Researcher: The target is a DUF5331 domain-containing protein from Geminocystis, possibly a single domain of it. The binder is a nanobody, numbered sequentially along its chain.

Target: MEEFEEFKAQLKEKWLNYYQVNLSCLEKNKLQILQCEFPVNNVNTGAKEYQIRPIDSIILSIIISFDQKTKDYIQFLSMATNDTYRIVELLGLNFDPKIELEKRKEERAKNQLIEPPSPLDEFRNKNF

Starting nanobody: QVQLQESGGGLVQAGGSLRVSCAASGRTSGIKAIAWFRQAPGKEREFLAAMVLDELTDYGDSVRGRFTISRDYAKNSVDLQLDGLRPEDTAVYYCAALTKPLNPSIPGNYDYWGQGTQVTVSS

Co-folded model of the target and the binder:
């Protein structure tokens, strides 16, 4: 099933980019999209916490348009289950996209602080 | 190319249990489902269970609640646990692999088949 794992990784990136570019804009302008809650276990307390994401039908209706391969997987999974929450989960999209995007933003900021400058940039900085 | 190897068939008394295993080898990265079918003499192949994308399970109506499909990571196999066996469960049990996004309950959609393992249930 390695092909499906590669597909899920690519789909996650397309979904996060779509969310960042299109859906964040709606929320910033107070145009609400329908959300659902899902449980997440807090490993420190053992308590269940809840996160949010767009409802299943919003996610599925958007991603089905990304490419033929995504459409094929959705159709395939729909032959085995009618549980749309389970389909979103199996596709690897049962997460809060705002939390994931913020986590990635922080990781990029950390990597820039430790990334060495190019040799050319160092040369320019030192010759003043 | 996918090669499938069934094991674990045999003779068992009615009410007993048996576990059959399916190991897949070759170009397995494109497999979308592993399923179990059975065929009794003079009958068509019957869908029993499927493991879809290594996570989602589906069952035929005649065996739901009695048979359990699972992944055995130690053996790297897809297994079918056969519980509450009856004489009418006597058949050759086949493992099959689906590589296209087609209905996993339809035997004609499967590209690769094992040789089958005999399960015989005595009264």
């Amino acid at each position: 099933m390695e092909e499906f794992e590669e597909f899920k990784a690519q789909l996650k990136e397309k979904w996060l980019n779509y969310y960042q570019v299109n859906l964040s804009c709606l929320e910033k302008n107070k145009l609400q999209i329908l959300q659902c809650e899902f449980p997440v276990n807090n490993v420190n307390t053992g308590a269940k916490e809840y996160q949010i994401r767009p409802i299943d039908s919003i996610i599925l209706s958007i991603i089905i348009s990304f490419d033929q391969k995504t459409k094929d997987y959705i159709q395939f999974l729909s032959m085995a289950t009618n549980d749309t929450y389970r389909i979103v989960e199996l596709l690897g999209l049962n997460f809060d996209p705002k939390i994931e995007l913020e986590k990635r933003k922080e990781e990029r900021a950390k990597n820039q602080l430790i990334e060495p400058p190019s040799p050319l940039d160092e040369f320019r900085n030192k010759n003043f | 190319q996918v090669q499938l190897q069934e094991s674990g068939g045999g003779l068992v008394q009615a009410g007993g249990s048996l576990r059959v295993s399916c190991a897949a080898s070759g170009r397995t990265s494109g497999i979308k489902a592993i399923a179990w079918f059975r065929q009794a003499p003079g009958k068509e192949r019957e869908f029993l269970a499927a493991m879809v994308l290594d996570e989602l399970t589906d069952y035929g109506d005649s065996v739901r609640g009695r048979f359990t499909i699972s992944r055995d990571y130690a053996k790297n196999s897809v297994d079918l646990q056969l519980d509450g066996l009856r004489p009418e469960d006597t058949a050759v049990y086949y493992c099959a692999a689906l590589t296209k996004p087609l209905n996993p309950s339809i035997p004609g959609n499967y590209d690769y088949w094992g040789q089958g393992t005999q399960v015989t249930v005595s009264s």

What is the site like?

Modeller: It is mostly helical, with the target's acidic E2 and E3 near the N-terminus, a hydrophobic surface including F4, Y73, F76, L77, A80 and L90, and the basic R86. Every structure and binding outcome here is a computer prediction, not a measurement.

Researcher: The starting nanobody is the template until a variant beats it. Its S29 meets the target's E2 and E3. In CDR2, V52 touches F76, L53 sits against F4, Y73, F76 and L77, and L56 against A80, T81 and L90. Verdict on S29Q/V52M/L53I/L56A?

Modeller: Predicted to be very detrimental. No reliable pose emerges. Reshaping one leucine and shortening the other may spoil the hydrophobic fit, but no mutation is isolated.

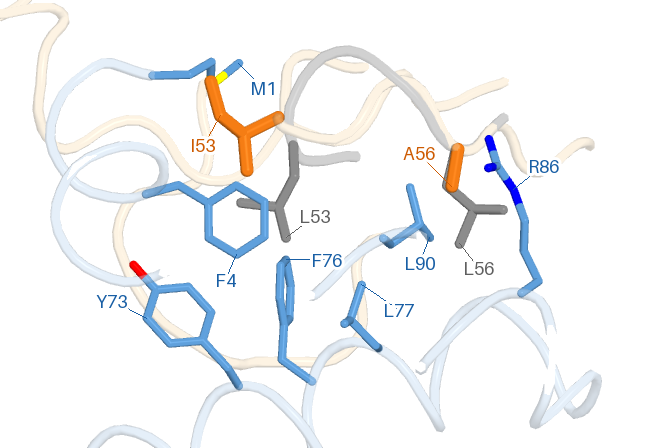
Binder mutations L53I and L56A, overlaid on the template's pose near target F76, L77 and L90, with old side chains gray, new ones orange and target residues blue. These views use one predicted model apiece and draw its polar contacts as dashes; a bond that most other predictions lack is treated as absent in the text.

Researcher: In CDR3, L98 rests on the target's F76, and L102 grazes F76 and M79. Does L53Y/L56D/L98Y/L102V make the binder less effective?

Modeller: Yes, far less in the prediction, with no dependable placement. A charge at binder position 56 and two bulky tyrosines plausibly fit this nonpolar surface badly.

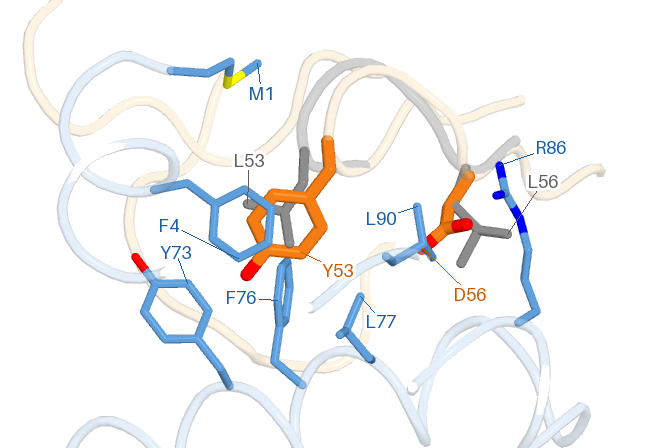
L53Y and L56D overlaid on the template's pose near target Y73, F76 and L90.

Researcher: Binder S29 hydrogen-bonds to E3 through the backbone, A33 has no lasting contact, and N103 skims M79. Rate S29H/A33Y/N103I.

Modeller: Most likely very harmful. The pose is uncertain, so contacts cannot explain why.

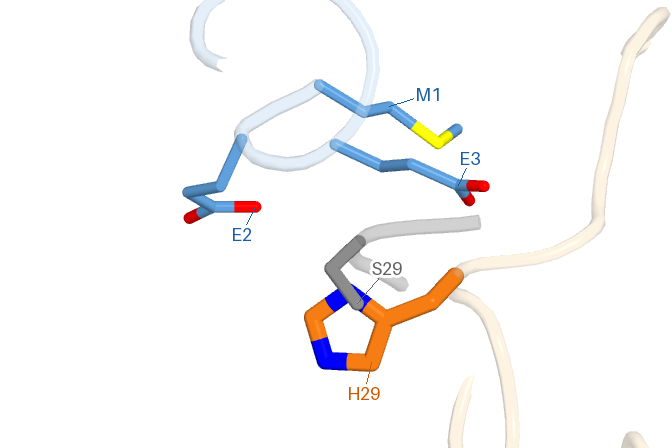
S29H near target M1, E2 and E3.

Researcher: Binder T28 and G30 brush M1 and E3 respectively, while V52 and P101 lean on F76. Is T28V/G30A/V52M/P101S stronger, weaker or unchanged?

Modeller: Weaker, as modelled. M52 adds the target's A80 and S101 adds D72, but binder K32 loses its salt bridge to E3. Touching more residues need not mean fitting better.

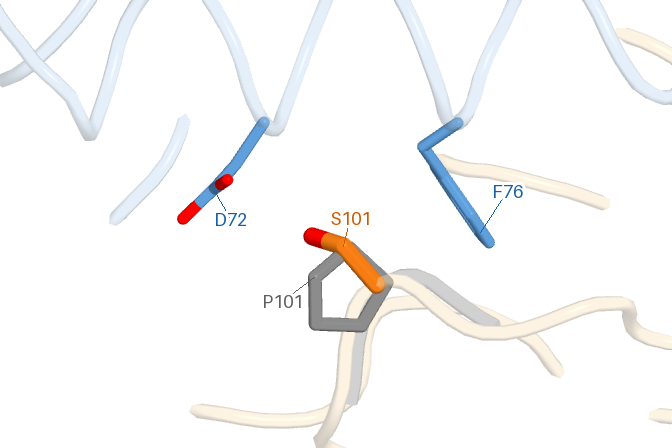
P101S beside target D72 and F76.

Researcher: L56G alone removes the side chain lying against the target's A80, T81 and L90. How does it compare with the template?

Modeller: It is predicted to bind far worse, without a credible pose. The leucine appears to be an anchor, although glycine may also loosen the loop.

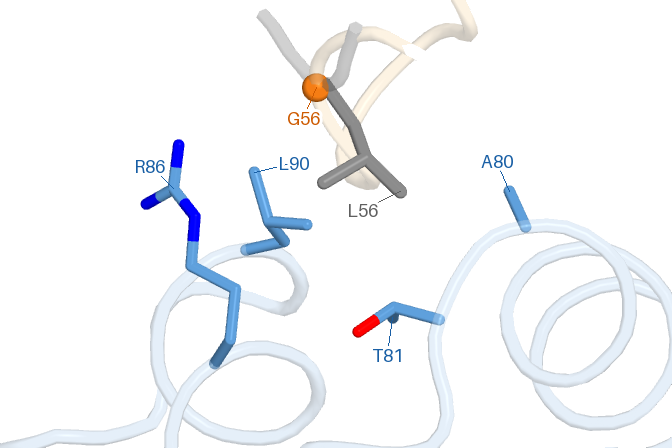
L56G overlaid on the template's pose near target A80, T81 and L90.

Researcher: G30F/L53A/L56F/N103D changes both CDR2 leucines, plus the binder's light contacts with E3 and M79. Verdict?

Modeller: Very detrimental in the prediction, and the binder finds no convincing position. Alanine may leave a gap and phenylalanine may crowd its neighbours, though the effects cannot be separated.

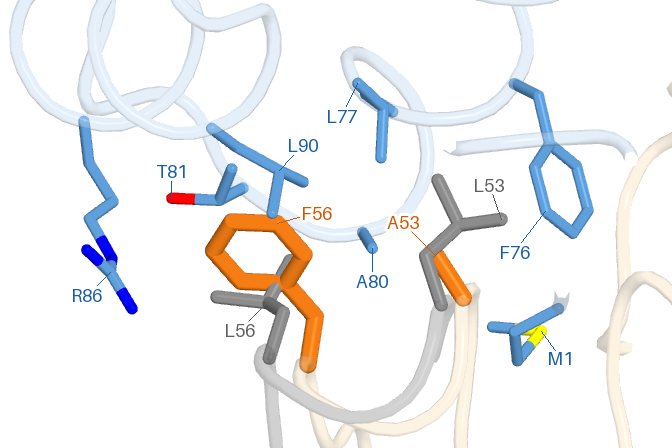
L56F and L53A near target F76, L77 and L90.

Researcher: Binder N103 only skims the target's M79. Does N103E weaken binding?

Modeller: No, it is expected to be about equally effective. Glutamate skims M79 too, suggesting a peripheral position with room for a charge.

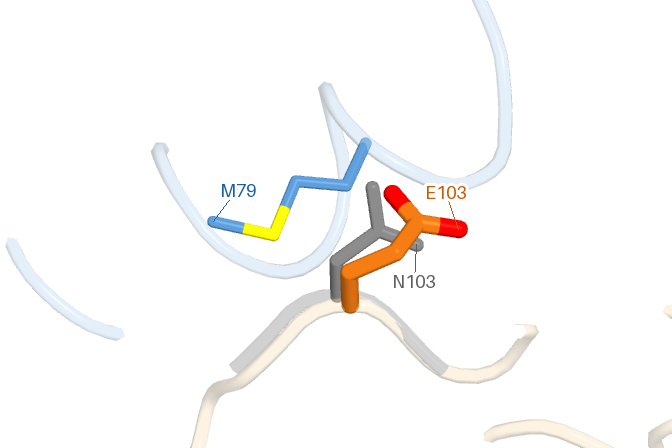
N103E beside target M79.

Researcher: Binder K32 pairs with E3 and lies against Y73 and F76. D54 touches M1, and D58 grazes A80. Rate K32L/D54N/D58N.

Modeller: Most likely beneficial, and it becomes the template. L32 gives up the salt bridge but meets F4, Y73 and F76. N54 leaves M1, and N58 brushes M79 and A80. Elsewhere, binder V52 gains A80 and N103 settles on M79, while S29 loses its bond to E3 and L53 its contact with F76. Leucine may suit the aromatic cluster better than lysine, but removing two acids could matter too.

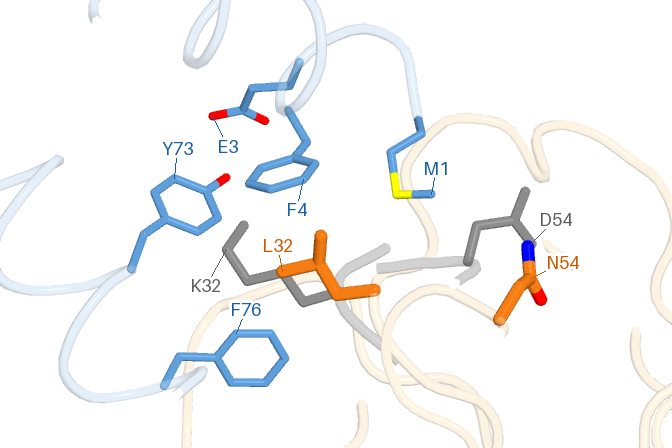
K32L and D54N near target M1, E3, F4, Y73 and F76.

Researcher: Binder S29 now rests on E2, L32 on those aromatics and L98 on F76, while E55 forms a salt bridge with R86. Where does S29M/L32V/E55S/L98I fall: stronger, weaker or unchanged?

Modeller: Predicted weaker. V32 keeps only F76, I98 loses steady contact, M29 just grazes E3, and S55 offers R86 a hydrogen bond instead. Valine and isoleucine, which branch close to the backbone, may lack leucine's reach.

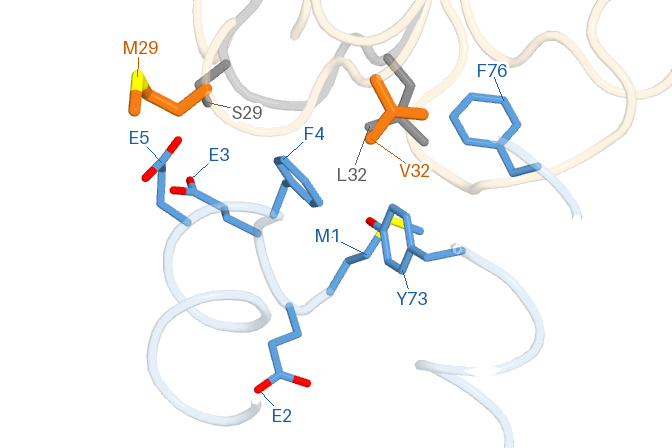
L32V and S29M near target E2, E3, F4, Y73 and F76.

Researcher: Binder S29 touches E2, and P104 touches M79. N58 brushes M79 and A80, and L102 brushes F76 and M79. How does S29M/N58F/L102A/P104A compare with the template?

Modeller: Predicted binding is comparable, so the template stays. M29 makes backbone hydrogen bonds with M1 and E2, and F58 presses on M79 and A80, while both alanines touch only lightly. Gains and losses may cancel.

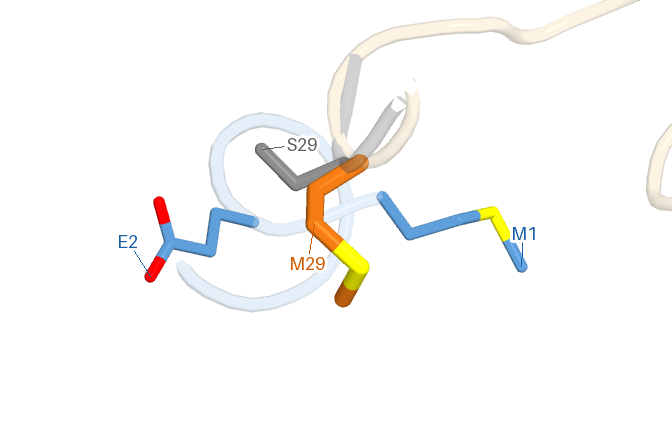
S29M beside target M1 and E2.

Researcher: Binder L56 still covers A80, T81 and L90. Verdict on L56Q?

Modeller: Detrimental, by prediction. Glutamine keeps T81 and L90 and hydrogen-bonds to R86, but loses A80. The polar bond apparently cannot replace leucine's hydrophobic fit.

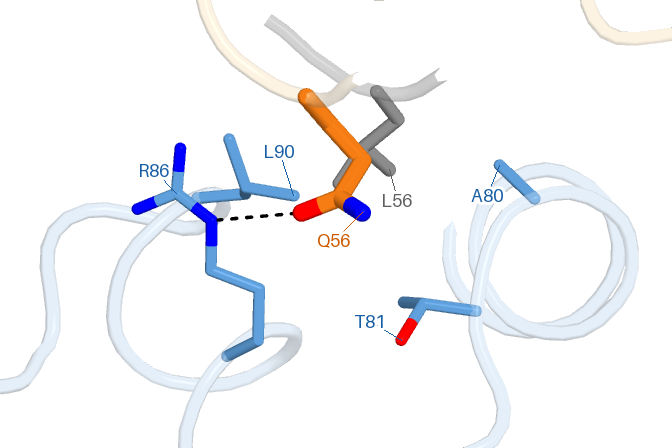
L56Q among target A80, T81, R86 and L90.

Researcher: Binder N58 lies just within reach of M79 and A80. Does N58V make the binder less effective?

Modeller: No, more effective as computed, and V58 enters the template. Valine sits firmly on the target's A80. A compact nonpolar group probably suits that methyl side chain better than an amide does.

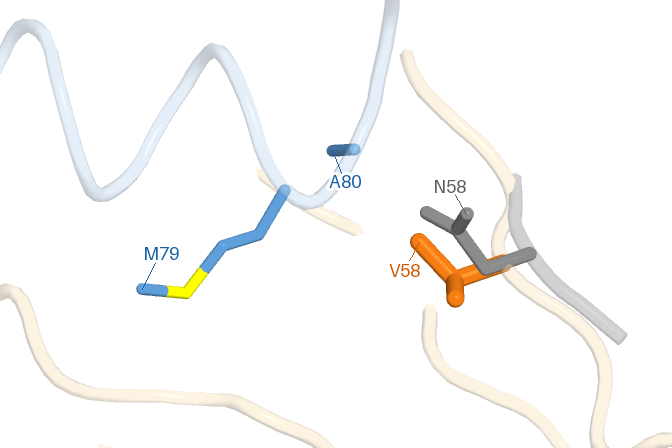
N58V beside target M79 and A80.

Researcher: Binder P101 lies against D72, Y73 and F76. G30 grazes M1, T57 grazes A80, and S105 has no regular partner. Rate G30S/T57A/P101F/S105T.

Modeller: Most likely beneficial, and all four carry forward. F101 keeps proline's partners, perhaps fitting its ring better against the aromatics. S30 touches lightly, and A57 and T105 make no steady contact. Binder T28 and S29 gain backbone bonds to M1 and E3, and N54 reaches M1, though L32 loses F4 and V52 loses A80. The credit belongs to the set.

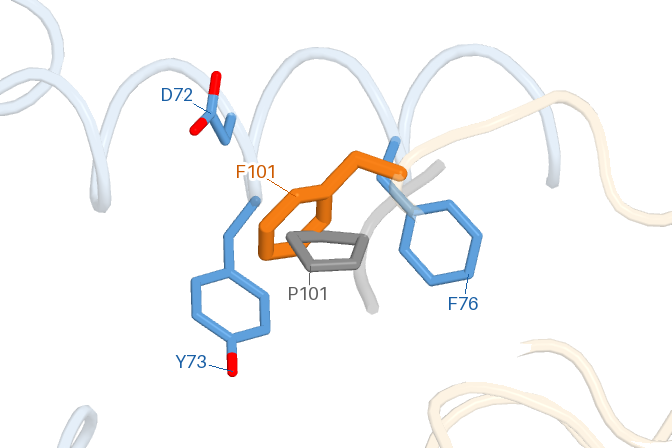
P101F beside target D72, Y73 and F76.

Researcher: Binder T28 bonds to M1's backbone, E55 has a backbone hydrogen bond with R86 and touches L90, and F101 meets D72, Y73 and F76. Would you sort T28V/E55D/F101M as stronger, weaker or unchanged?

Modeller: Weaker in the prediction. D55 adds a salt bridge to R86 and M101 keeps the same neighbours, but V28 loses its bond to M1, and S29 its bonds to E2 and E3. Losing that backbone pairing, or the ring, may outweigh the new charge pair.

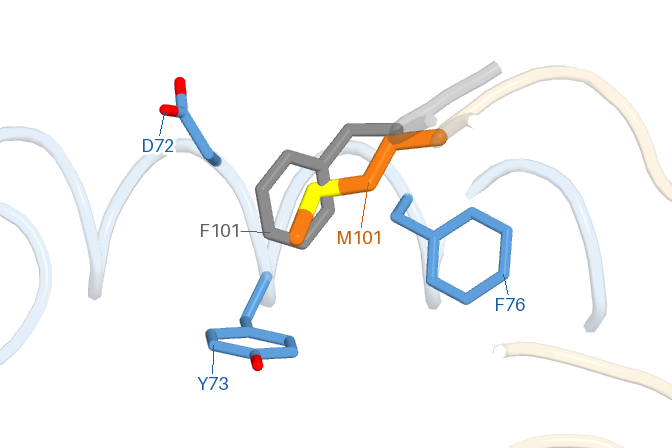
F101M beside target D72, Y73 and F76.

Researcher: Binder I31 brushes M1, N54 rests on it, and V52 touches F76. After I31W/V52L/N54L, how does binding compare?

Modeller: It is modelled as worse than the template's. W31 and L54 lie on M1 and L52 keeps F76, but binder N103 loses M79, and P104 loses F76 and A80. The added bulk may displace CDR3.

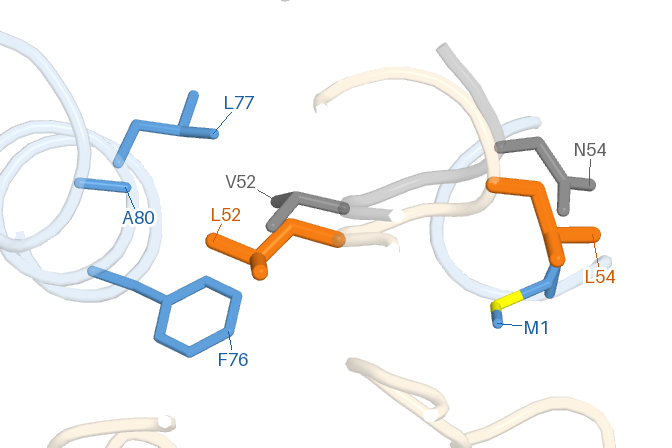
V52L and N54L near target M1, F76, L77 and A80.

Researcher: Binder P104 sits against F76 and A80. Verdict on P104D?

Modeller: Predicted neutral, so proline stays. Aspartate merely grazes A80, and binder N103 loses M79. These CDR3 contacts seem dispensable, which makes their loss a doubtful explanation for the previous variant.

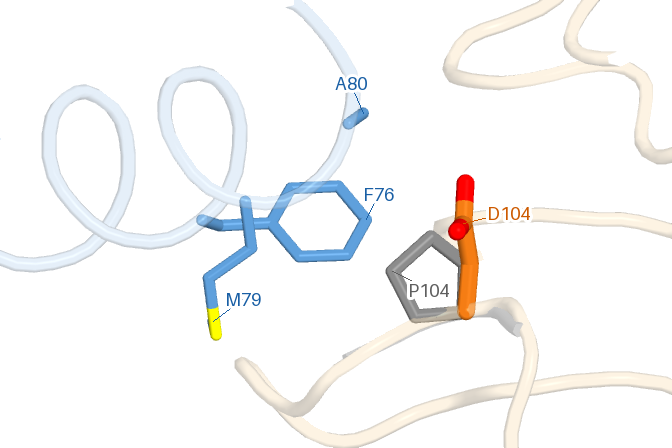
P104D near target F76, M79 and A80.

Researcher: Binder I31 grazes M1, N54 lies on it, V58 rests on A80, and K100 skims F76. Does I31Y/N54Y/V58F/K100M make the binder less effective?

Modeller: Yes, according to the prediction. Y54, F58 and M100 keep the same partners, while Y31 has no steady contact. Binder T28 and S29 lose backbone bonds to M1, E2 and E3, perhaps because the new rings disturb that end of the site.

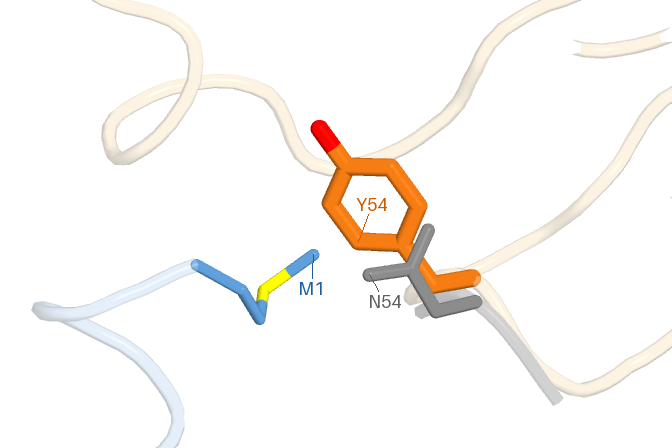
N54Y beside target M1.

Researcher: Which design comes out best overall?

Modeller: The template carrying G30S/K32L/D54N/T57A/D58V/P101F/S105T. It has a confidently modelled interface and is predicted to bind far better than the start.

Its sequence: QVQLQESGGGLVQAGGSLRVSCAASGRTSSILAIAWFRQAPGKEREFLAAMVLNELAVYGDSVRGRFTISRDYAKNSVDLQLDGLRPEDTAVYYCAALTKFLNPTIPGNYDYWGQGTQVTVSS

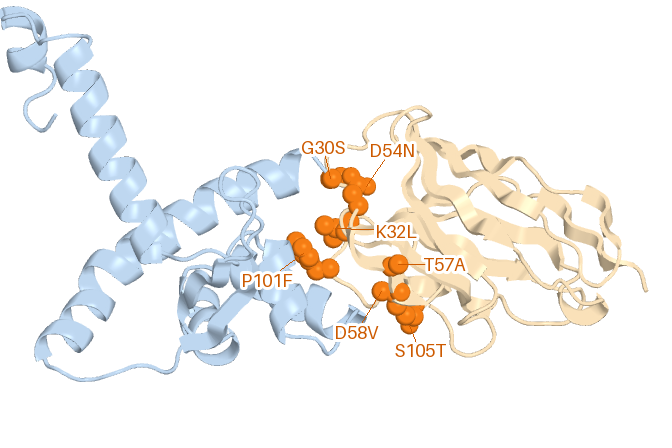
The final complex, with the target pale blue, the binder pale orange and side chains that differ from the start as orange spheres.

Researcher: What does this target want from a binder?

Modeller: The predictions favor well-fitted hydrophobic side chains around the target's Y73 and F76, supplied by binder L32, V52, L53, L98 and F101. That support comes from contacts and grouped mutations. Single mutations give clearer evidence for leucine at binder position 56, against T81 and L90, and valine at 58, against A80.

At the edges, they favor backbone pairing of binder T28 and S29 with the target's M1 to E3, and retain E55 beside R86. Binder positions 103 and 104 each tolerate an acid without gaining from it.

They disfavor removing L56's side chain or making it polar, even for a new hydrogen bond. More tentatively, they argue against shortening L32 or adding bulk at binder positions 31, 52 and 54.